# Fitting a minibinder to the helices of a nucleoid-associated protein

A phenylalanine near the end of a helix offers a broad aromatic face at a site otherwise rich in methionines. It belongs to our target, nucleoid-associated protein HG453_002105 from a Clostridiales bacterium. Every structure and binding effect described here is a computed prediction, and none has been measured.

The target sequence: MGRGFQSGMGGFGGINMNQLMKQAKKMQEEMEKTQEDLASKVFESTAGGGAISVKANGKKQITEIKLEKDVVDPDDVEMLEDLIMTCINDVMSKIDSASNAEFGKYNIPGLGL

The starting binder, an 82-residue helical miniprotein: SRERARRLRRKAERLTPQVEDRFAQIERRDGPSEDLAFLQRFGRSLKSYVEGASGENADLAFGAFASNLQLILTIAEMMLAQ

Folding the sequences together gives this model.
């Protein structure tokens, strides 16, 4: 009877630390790249029919605000404030949606043993 | 489902101290190493990812977190078994 004993991790399954470490390194690299790509991505929203536009990156840093001159009305500052808030909140929502789309990407189904 | 995501969040919360304990054991036994430094960096990246996640999908983020913490824990236990 020439069968060896199988016990612990070393004698069966073929799973070894080098294979798991390689998988972990690949996953970490992909996650880092996705975070960098998201962070540098440009998100844009407009309000007032394009009279106001806002750009932000994935770090939620606003990088550009553009106003058409006609939207600047000294007698109605509240309207301008409302359009700016709408535009900023919309661009932040777009960033959140893009961030959420990436969350399932890093689930490891086979490891859910 | 929201129920499954809550269970995964609790699993991630249980795994975190286990991973940290294994890292401490490896460091005490072997000192610093490139493999340990990588695992520590990976754990920090996962935590940063979860903390940056939007609230409406935080449960999904905890699912991914739990899966990768289990991977890290398995590797750390294999390092200690050497």
């Amino acid at each position: 009877m020439g069968r060896g004993f199988q016990s612990g991790m070393g004698g069966f399954g073929g799973i070894n630390m080098n294979q798991l470490m390689k998988q972990a390194k690949k996953m970490q690299e992909e996650m880092e790249k996705t975070q960098e790509d998201l962070a540098s991505k440009v998100f844009e929203s407009t309000a007032g029919g394009g009279a106001i536009s806002v750009k932000a990156n994935g770090k939620k840093q606003i990088t550009e605000i553009k106003l058409e001159k006609d939207v600047v009305d000294p007698d109605d500052v509240e309207m301008l404030e409302d359009l700016i808030m709408t535009c900023i909140n919309d661009v932040m929502s777009k960033i959140d949606s893009a961030s959420n789309a990436e969350f399932g990407k890093y689930n490891i189904p086979g490891l859910g043993l | 489902s929201r129920e499954r995501a809550r269970r995964l969040r609790r699993k991630a919360e249980r795994l975190t101290p286990q991973v940290e304990d294994r890292f401490a054991q490896i460091e005490r036994r072997d000192g610093p190493s490139e493999d340990l430094a990588f695992l520590q960096r990976f754990g920090r990246s996962l935590k940063s990812y979860v903390e940056g996640a939007s609230g409406e999908n935080a449960d999904l983020a905890f699912g991914a977190f739990a899966s990768n913490l289990q991977l890290i824990l398995t590797i750390a236990e294999m390092m200690l078994a050497q």

The binder's second and third helices, with the loop between them, make the initial interface. Each design edits the running best and is compared with it.

## 1. Phe38Met/Phe42Leu

With Phe38Met/Phe42Leu, computed binding stays about level. Both positions lie on binder helix 2. Methionine covers the same target residues as the ring it replaces: Met21, Ala24, Lys25 and Gln28. Leucine keeps the target's Ala24 and Gln28 but trades Met31 for Met27, and the binder shifts. This patch seems to accept nonaromatic hydrophobic side chains too. The starting design remains the running best.

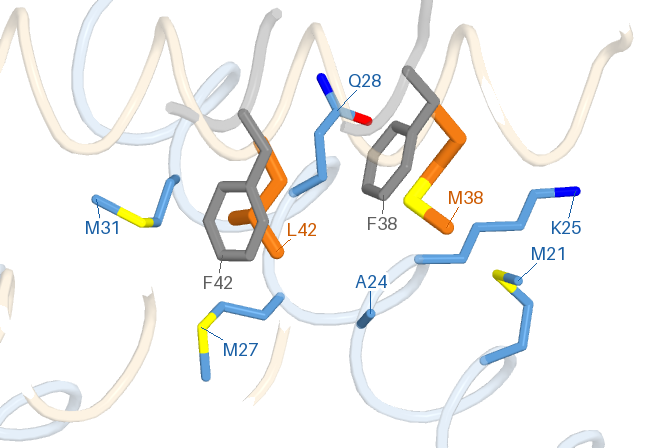
Phe38Met/Phe42Leu, with old side chains in gray, new ones in orange, and target residues including Met21, Ala24 and Gln28 in blue. Dashes in these pictures mark polar contacts in a single prediction; the text follows the consensus of the predictions, so the two can differ.

## 2. Tyr49Phe

Computed binding goes up with Tyr49Phe. On binder helix 2, the tyrosine rested against the target's Phe103. Phenylalanine keeps that contact and adds the target's Met31 and Gln35, while the binder's Leu46 and Val50 also reach Phe103. Removing the hydroxyl probably lets the ring settle into greasy surroundings without burying a polar group. This becomes the running best.

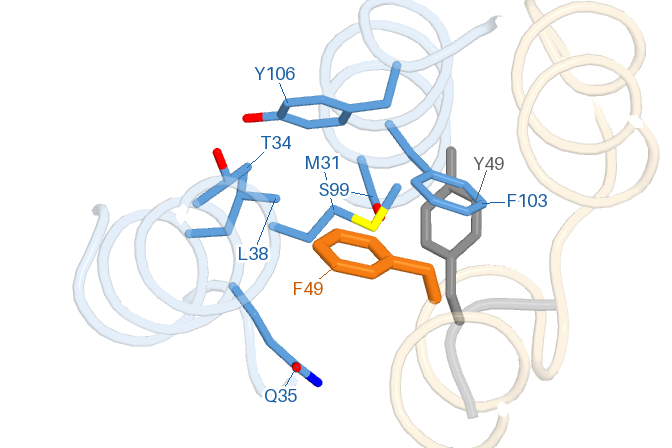
Tyr49Phe beside the target's Met31, Gln35 and Phe103.

## 3. Ser67Glu

Ser67Glu sends computed binding down. The serine, on binder helix 3, hydrogen-bonds to the target's Asn107 and the backbone of Ile108, and nestles against Ile108 and Leu111. Glutamate only grazes the target's Leu111 and Gly112. A long, charged side chain appears unable to replace a short hydroxyl held close to this loop, so serine stays.

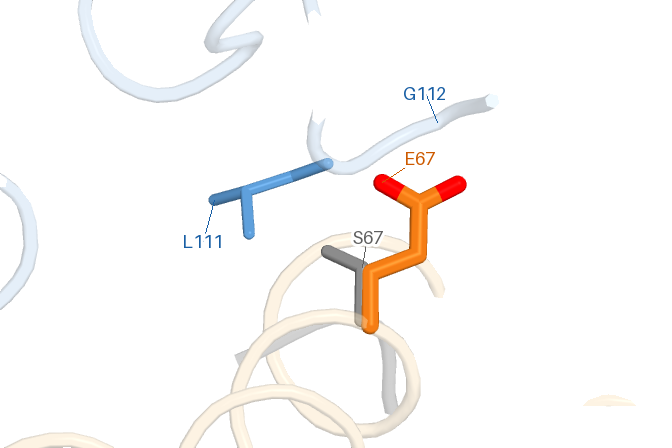
Ser67Glu near the target's Leu111 and Gly112, with the old binder overlaid on the new pose.

## 4. Asn57Gln

Lengthening a binder loop residue with Asn57Gln takes computed binding down. Asparagine hydrogen-bonds to the target's Ser97 and touches Asn100 and Ala101, whereas glutamine retains only Asn100. The amide chemistry is identical, so the extra carbon likely puts it out of register. The edit is dropped.

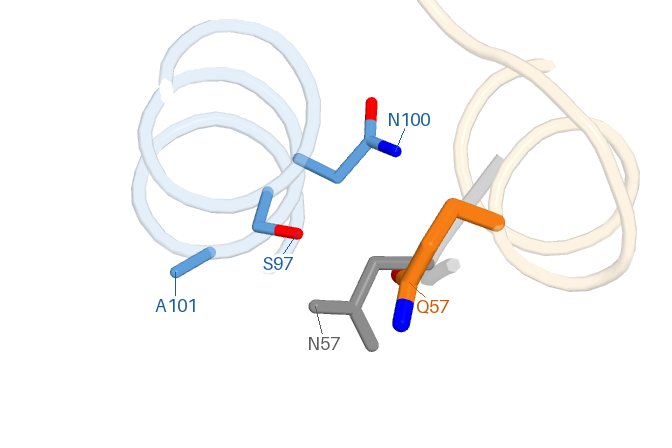
Asn57Gln with the target's Ser97, Asn100 and Ala101.

## 5. Phe42Asn/Ala64Val

For Phe42Asn/Ala64Val, computed binding goes down sharply. On binder helix 2, asparagine keeps the target's Gln28 but gives up Ala24 and Met31, plausibly because a small polar group covers them poorly. On helix 3, alanine sat against the target's Phe103, Gly104 and Asn107; valine meets Tyr106 and Asn107 instead. Either edit could be responsible, and neither is kept.

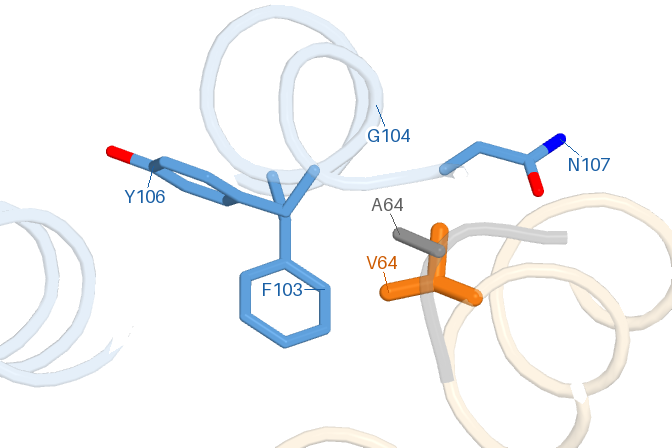
Ala64Val among the target's Phe103, Gly104, Tyr106 and Asn107.

## 6. Leu8Gln/Leu60Ala

Computed binding goes down under Leu8Gln/Leu60Ala. Glutamine on binder helix 1 loses the leucine's contact with the target's Leu113. Position 60, on helix 3, only brushes the region around the target's Asn100 and Gly104, before and after. Removing two leucines might also weaken the binder's own packing, though the contacts cannot show that. Both leucines stay.

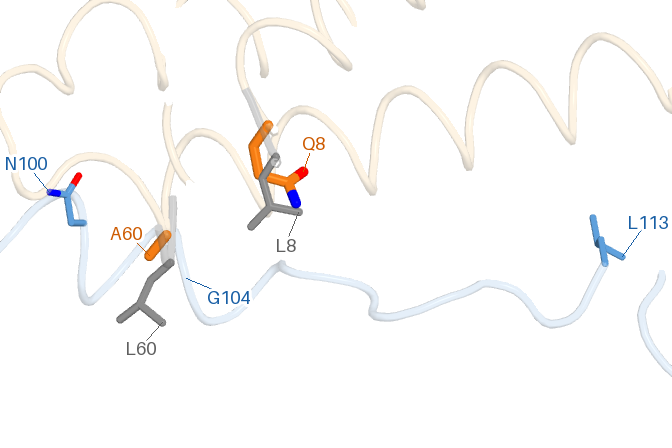
Leu8Gln/Leu60Ala with the target's Asn100, Gly104 and Leu113.

## 7. Leu46Met/Phe49Tyr

Leu46Met/Phe49Tyr brings computed binding down a long way. On binder helix 2, methionine holds the target's Met31 but loses Phe103. The restored tyrosine keeps Phe103 and hydrogen-bonds to the target's Asn100, yet leaves Met31 and Gln35. That agrees with design 2, suggesting the hydroxyl draws the ring from a better seat, although methionine may share the cost. The pair is discarded.

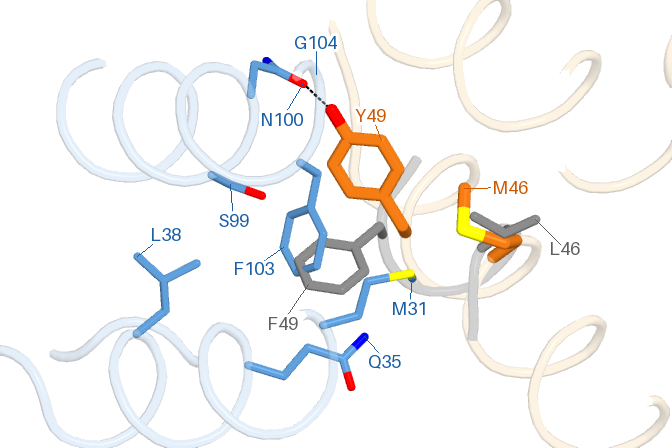
Leu46Met/Phe49Tyr near the target's Met31, Gln35, Asn100 and Phe103.

## 8. Ala64Leu/Ile75Val

With Ala64Leu/Ile75Val, both on binder helix 3, computed binding goes down steeply. Leucine exchanges the alanine's contacts with the target's Phe103, Gly104 and Asn107 for Tyr106 alone. Valine preserves the isoleucine's hold on the target's Leu20 and Met21 and adds Met17. Position 64 is the likelier culprit, but the edits are not separated, and neither carries forward.

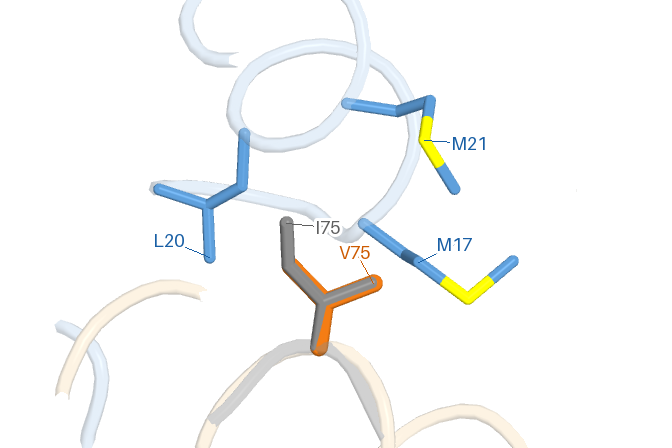
Ile75Val against the target's Met17, Leu20 and Met21, with the old binder overlaid on the new pose.

## 9. Ala61Met/Ala64Lys

Computed binding goes far down with Ala61Met/Ala64Lys. Methionine keeps the target's Asn100 and adds Phe103, while lysine keeps Phe103 and Gly104 but loses Asn107. These modest changes hardly explain the drop. Perhaps two long side chains crowd this part of binder helix 3, since the binder's Ser54 also loses its backbone hydrogen bond to the target's Asn100. Both alanines remain.

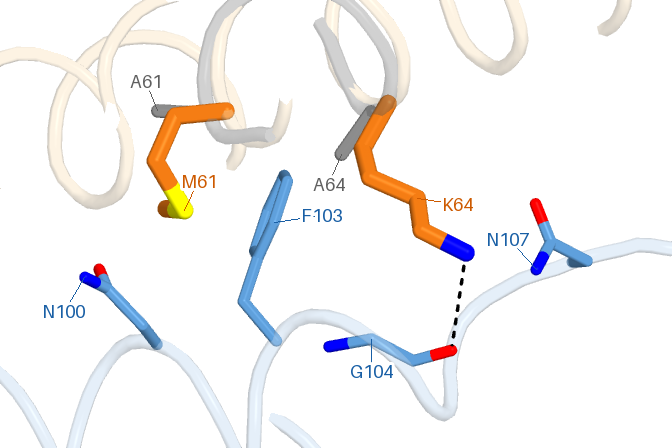
Ala61Met/Ala64Lys by the target's Asn100, Phe103, Gly104 and Asn107, with the old binder overlaid on the new pose.

## 10. Ala64Ile

Ala64Ile alone drives computed binding down heavily. Isoleucine merely skims the target's Phe103 and Asn107, where alanine fitted closely. The binder's Phe42 also loses the target's Met31, and its Phe49 loses Gln35. The branched side chain seems to disturb the neighboring helix without finding a seat of its own, and it is set aside.

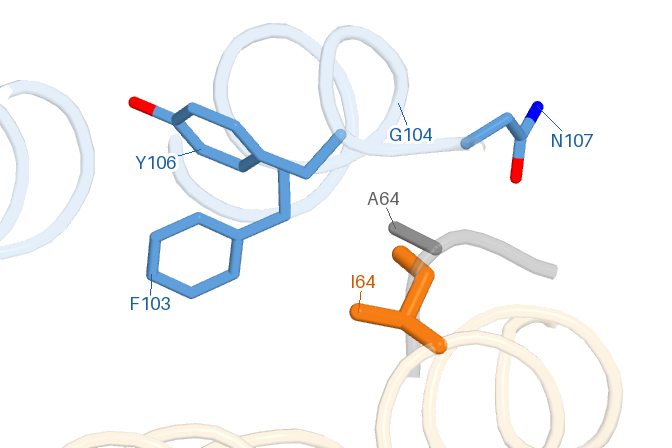
Ala64Ile facing the target's Phe103, Gly104, Tyr106 and Asn107.

## 11. Glu56Leu

After Glu56Leu, computed binding is down by a wide margin. This binder loop glutamate lay against the target's Ser97 and made a backbone hydrogen bond to Asn100. Leucine makes no lasting contact, and the binder's Ser54 loses its bond to Asn100 too. A hydrophobic residue may change how the loop sits on this polar surface. Glutamate is retained.

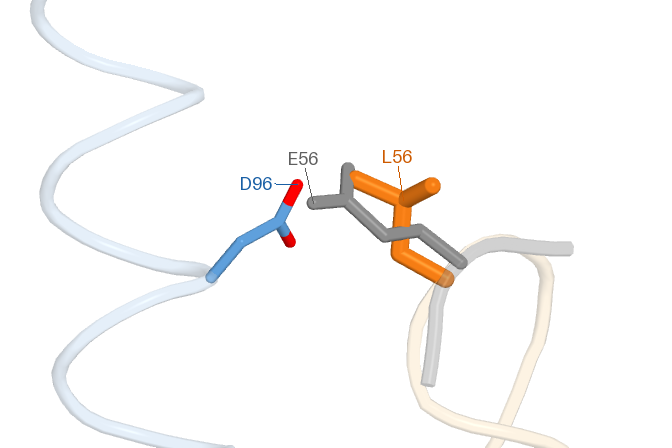
Glu56Leu near the target's Asp96, with the old binder overlaid on the new pose.

## 12. Ser67His

Ser67His moves computed binding down. Histidine touches the target's Leu111 but forfeits the serine's hydrogen bonds to Asn107 and the Ile108 backbone. It can form hydrogen bonds in principle, so, as with glutamate, size and geometry look like the obstacle. The running best is unchanged.

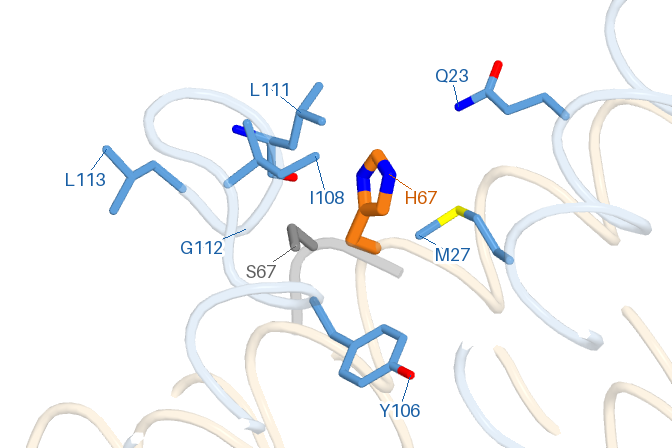
Ser67His near the target's Ile108, Leu111 and Gly112.

## 13. Leu8Met/Asp35Glu

Leu8Met/Asp35Glu leaves computed binding roughly where it was. Methionine on binder helix 1 lets go of the target's Leu113, and glutamate on helix 2 touches the target's Met21 just as aspartate did. The Leu113 contact therefore looks dispensable, and probably does not account for design 6. Neither edit is adopted.

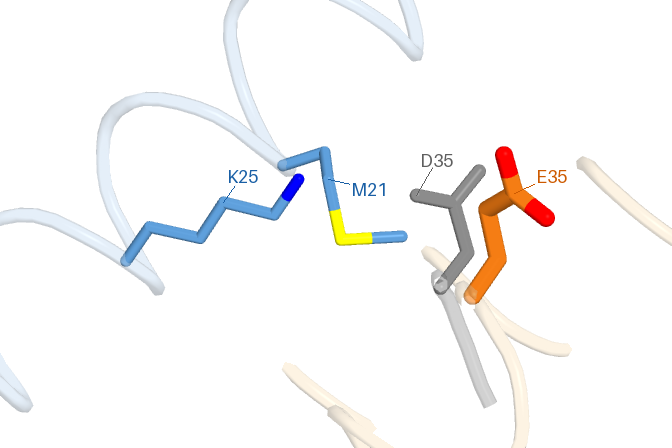
Asp35Glu beside the target's Met21 and Lys25.

## 14. Ala53His/Ala64Tyr

Computed binding holds about steady with Ala53His/Ala64Tyr. In the binder loop, alanine barely reached the target's Asn100, while histidine hydrogen-bonds to Ser99. Tyrosine leaves the target's Gly104 and Asn107 and spreads across Met27, Met31, Phe103, Tyr106 and Ile108, hydrogen-bonding to Glu30 and the Met27 backbone.

Position 64 can thus hold a large residue, perhaps when new contacts repay the disruption, though histidine may be helping. With no net gain, the running best stands.

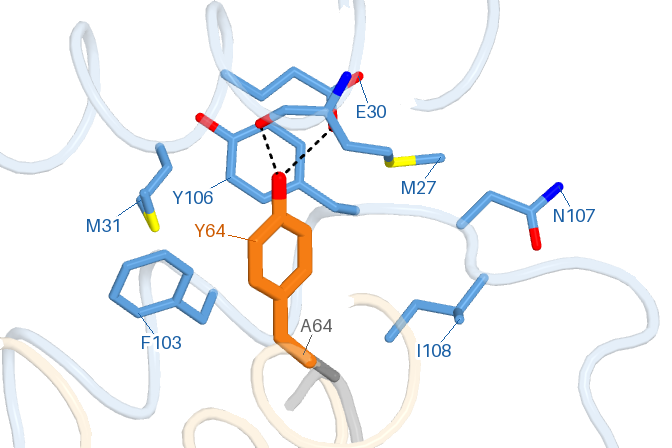
Ala64Tyr among the target's Met27, Glu30, Met31, Phe103, Tyr106 and Ile108.

## 15. Ala64Trp/Ser67Tyr

With Ala64Trp/Ser67Tyr, computed binding goes down. Tryptophan reaches the same hydrophobic target residues as tyrosine did at position 64, without the hydrogen bonds. At 67, tyrosine touches the target's Phe12 and Ile108 and bonds to Gln23, but the serine's bonds are gone and the binder shifts. Losing serine could explain the result, given designs 3 and 12. The pair is not kept.

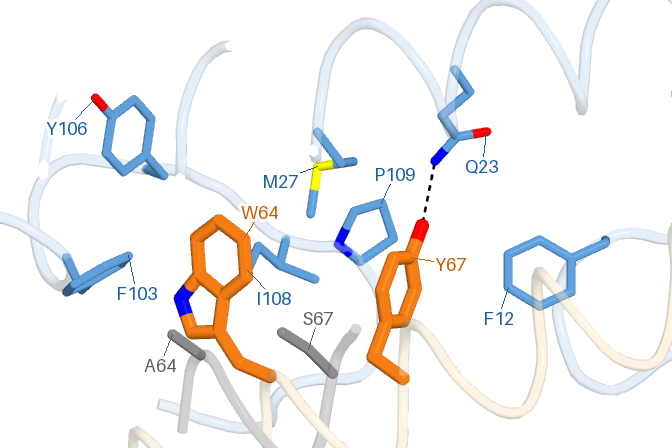
Ala64Trp/Ser67Tyr with the target's Phe12, Gln23, Met27, Phe103 and Ile108.

## 16. Ala64Arg

Ala64Arg pulls computed binding down sharply. Arginine abandons the alanine's place by the target's Phe103, Gly104 and Asn107 and only glances off Met31, while the binder moves. It apparently fits neither the close space that alanine occupies nor the greasy patch that the aromatic rings reach. Alanine stays.

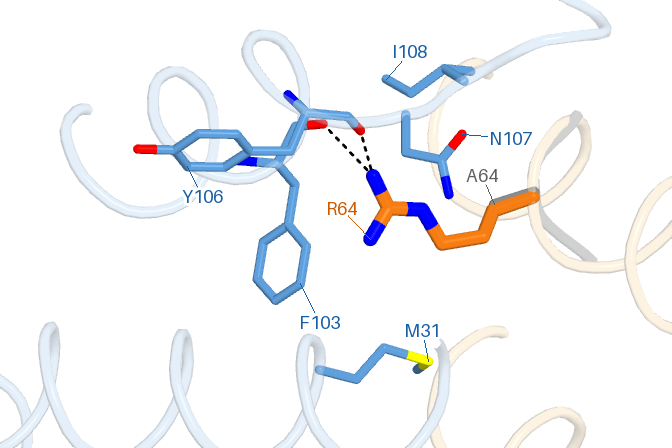
Ala64Arg near the target's Met31, Phe103 and Asn107, with the old binder overlaid on the new pose.

## 17. Arg2Pro/Phe23Leu

Computed binding goes up substantially with Arg2Pro/Phe23Leu. Both positions lie on binder helix 1, and neither makes steady contact with the target before or after. Elsewhere, the binder's Asp35 gains a salt bridge to the target's Lys25, its Ala64 meets Tyr106, and its Phe65 meets Met31. Meanwhile, the binder's Leu46 and Val50 leave the target's Phe103, and its Glu56 leaves Ser97, so those contacts appear inessential.

Proline often suits the start of a helix, and leucine may repack the binder, but the contacts neither explain the gain nor say which edit produces it. This becomes the running best.

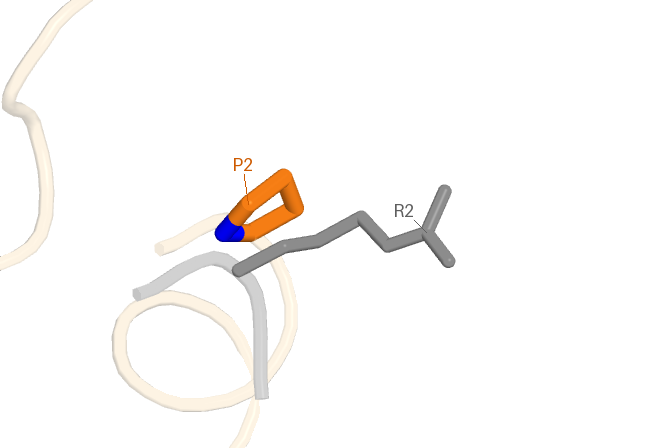
Arg2Pro, with no target residue close enough to be drawn.

## What this target wants from a binder

The best design overall carries Arg2Pro/Phe23Leu/Tyr49Phe. Its computed binding is far above the starting design's, and its interface is predicted with confidence.

The final sequence: SPERARRLRRKAERLTPQVEDRLAQIERRDGPSEDLAFLQRFGRSLKSFVEGASGENADLAFGAFASNLQLILTIAEMMLAQ

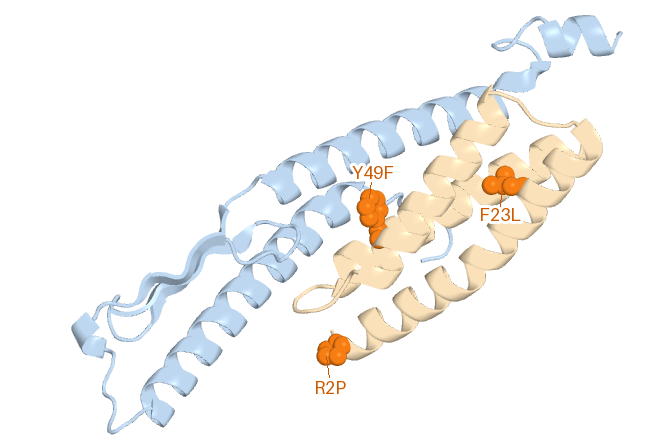
The final complex, with the target in pale blue, the binder in pale orange, and side chains that differ from the start as orange spheres.

The predictions favor a hydrophobic face along binder helix 2. Phe38, Leu39, Phe42 and Leu46 cover the target from Met21 to Met31, and methionine with leucine serves about equally at 38 and 42. Position 49 prefers phenylalanine to tyrosine against the target's Met31, Gln35 and Phe103. On binder helix 3, Phe65 joins that cluster, while Leu71, Ile75, Met78 and Met79 cover the patch around the target's Met17 and Leu20, though these positions are largely untested.

Close to the target's Asn107 and Ile108, the predictions favor a small, precise fit: serine at binder position 67 and alanine at 64, with Asn68 bonding to the target's Tyr106 backbone. Tyrosine at 64, paired with histidine at 53, is the only replacement there that breaks even. The binder loop does best with Glu56 and Asn57 intact, and with backbone hydrogen bonds from Ser54 and Glu56 to the target's Asn100.

The predictions argue against larger residues at binder position 67, branched or positively charged ones at 64, leucine at 56 and glutamine at 57. They also favor proline at 2 together with leucine at 23, a reminder that residues away from the interface can matter to modelled binding.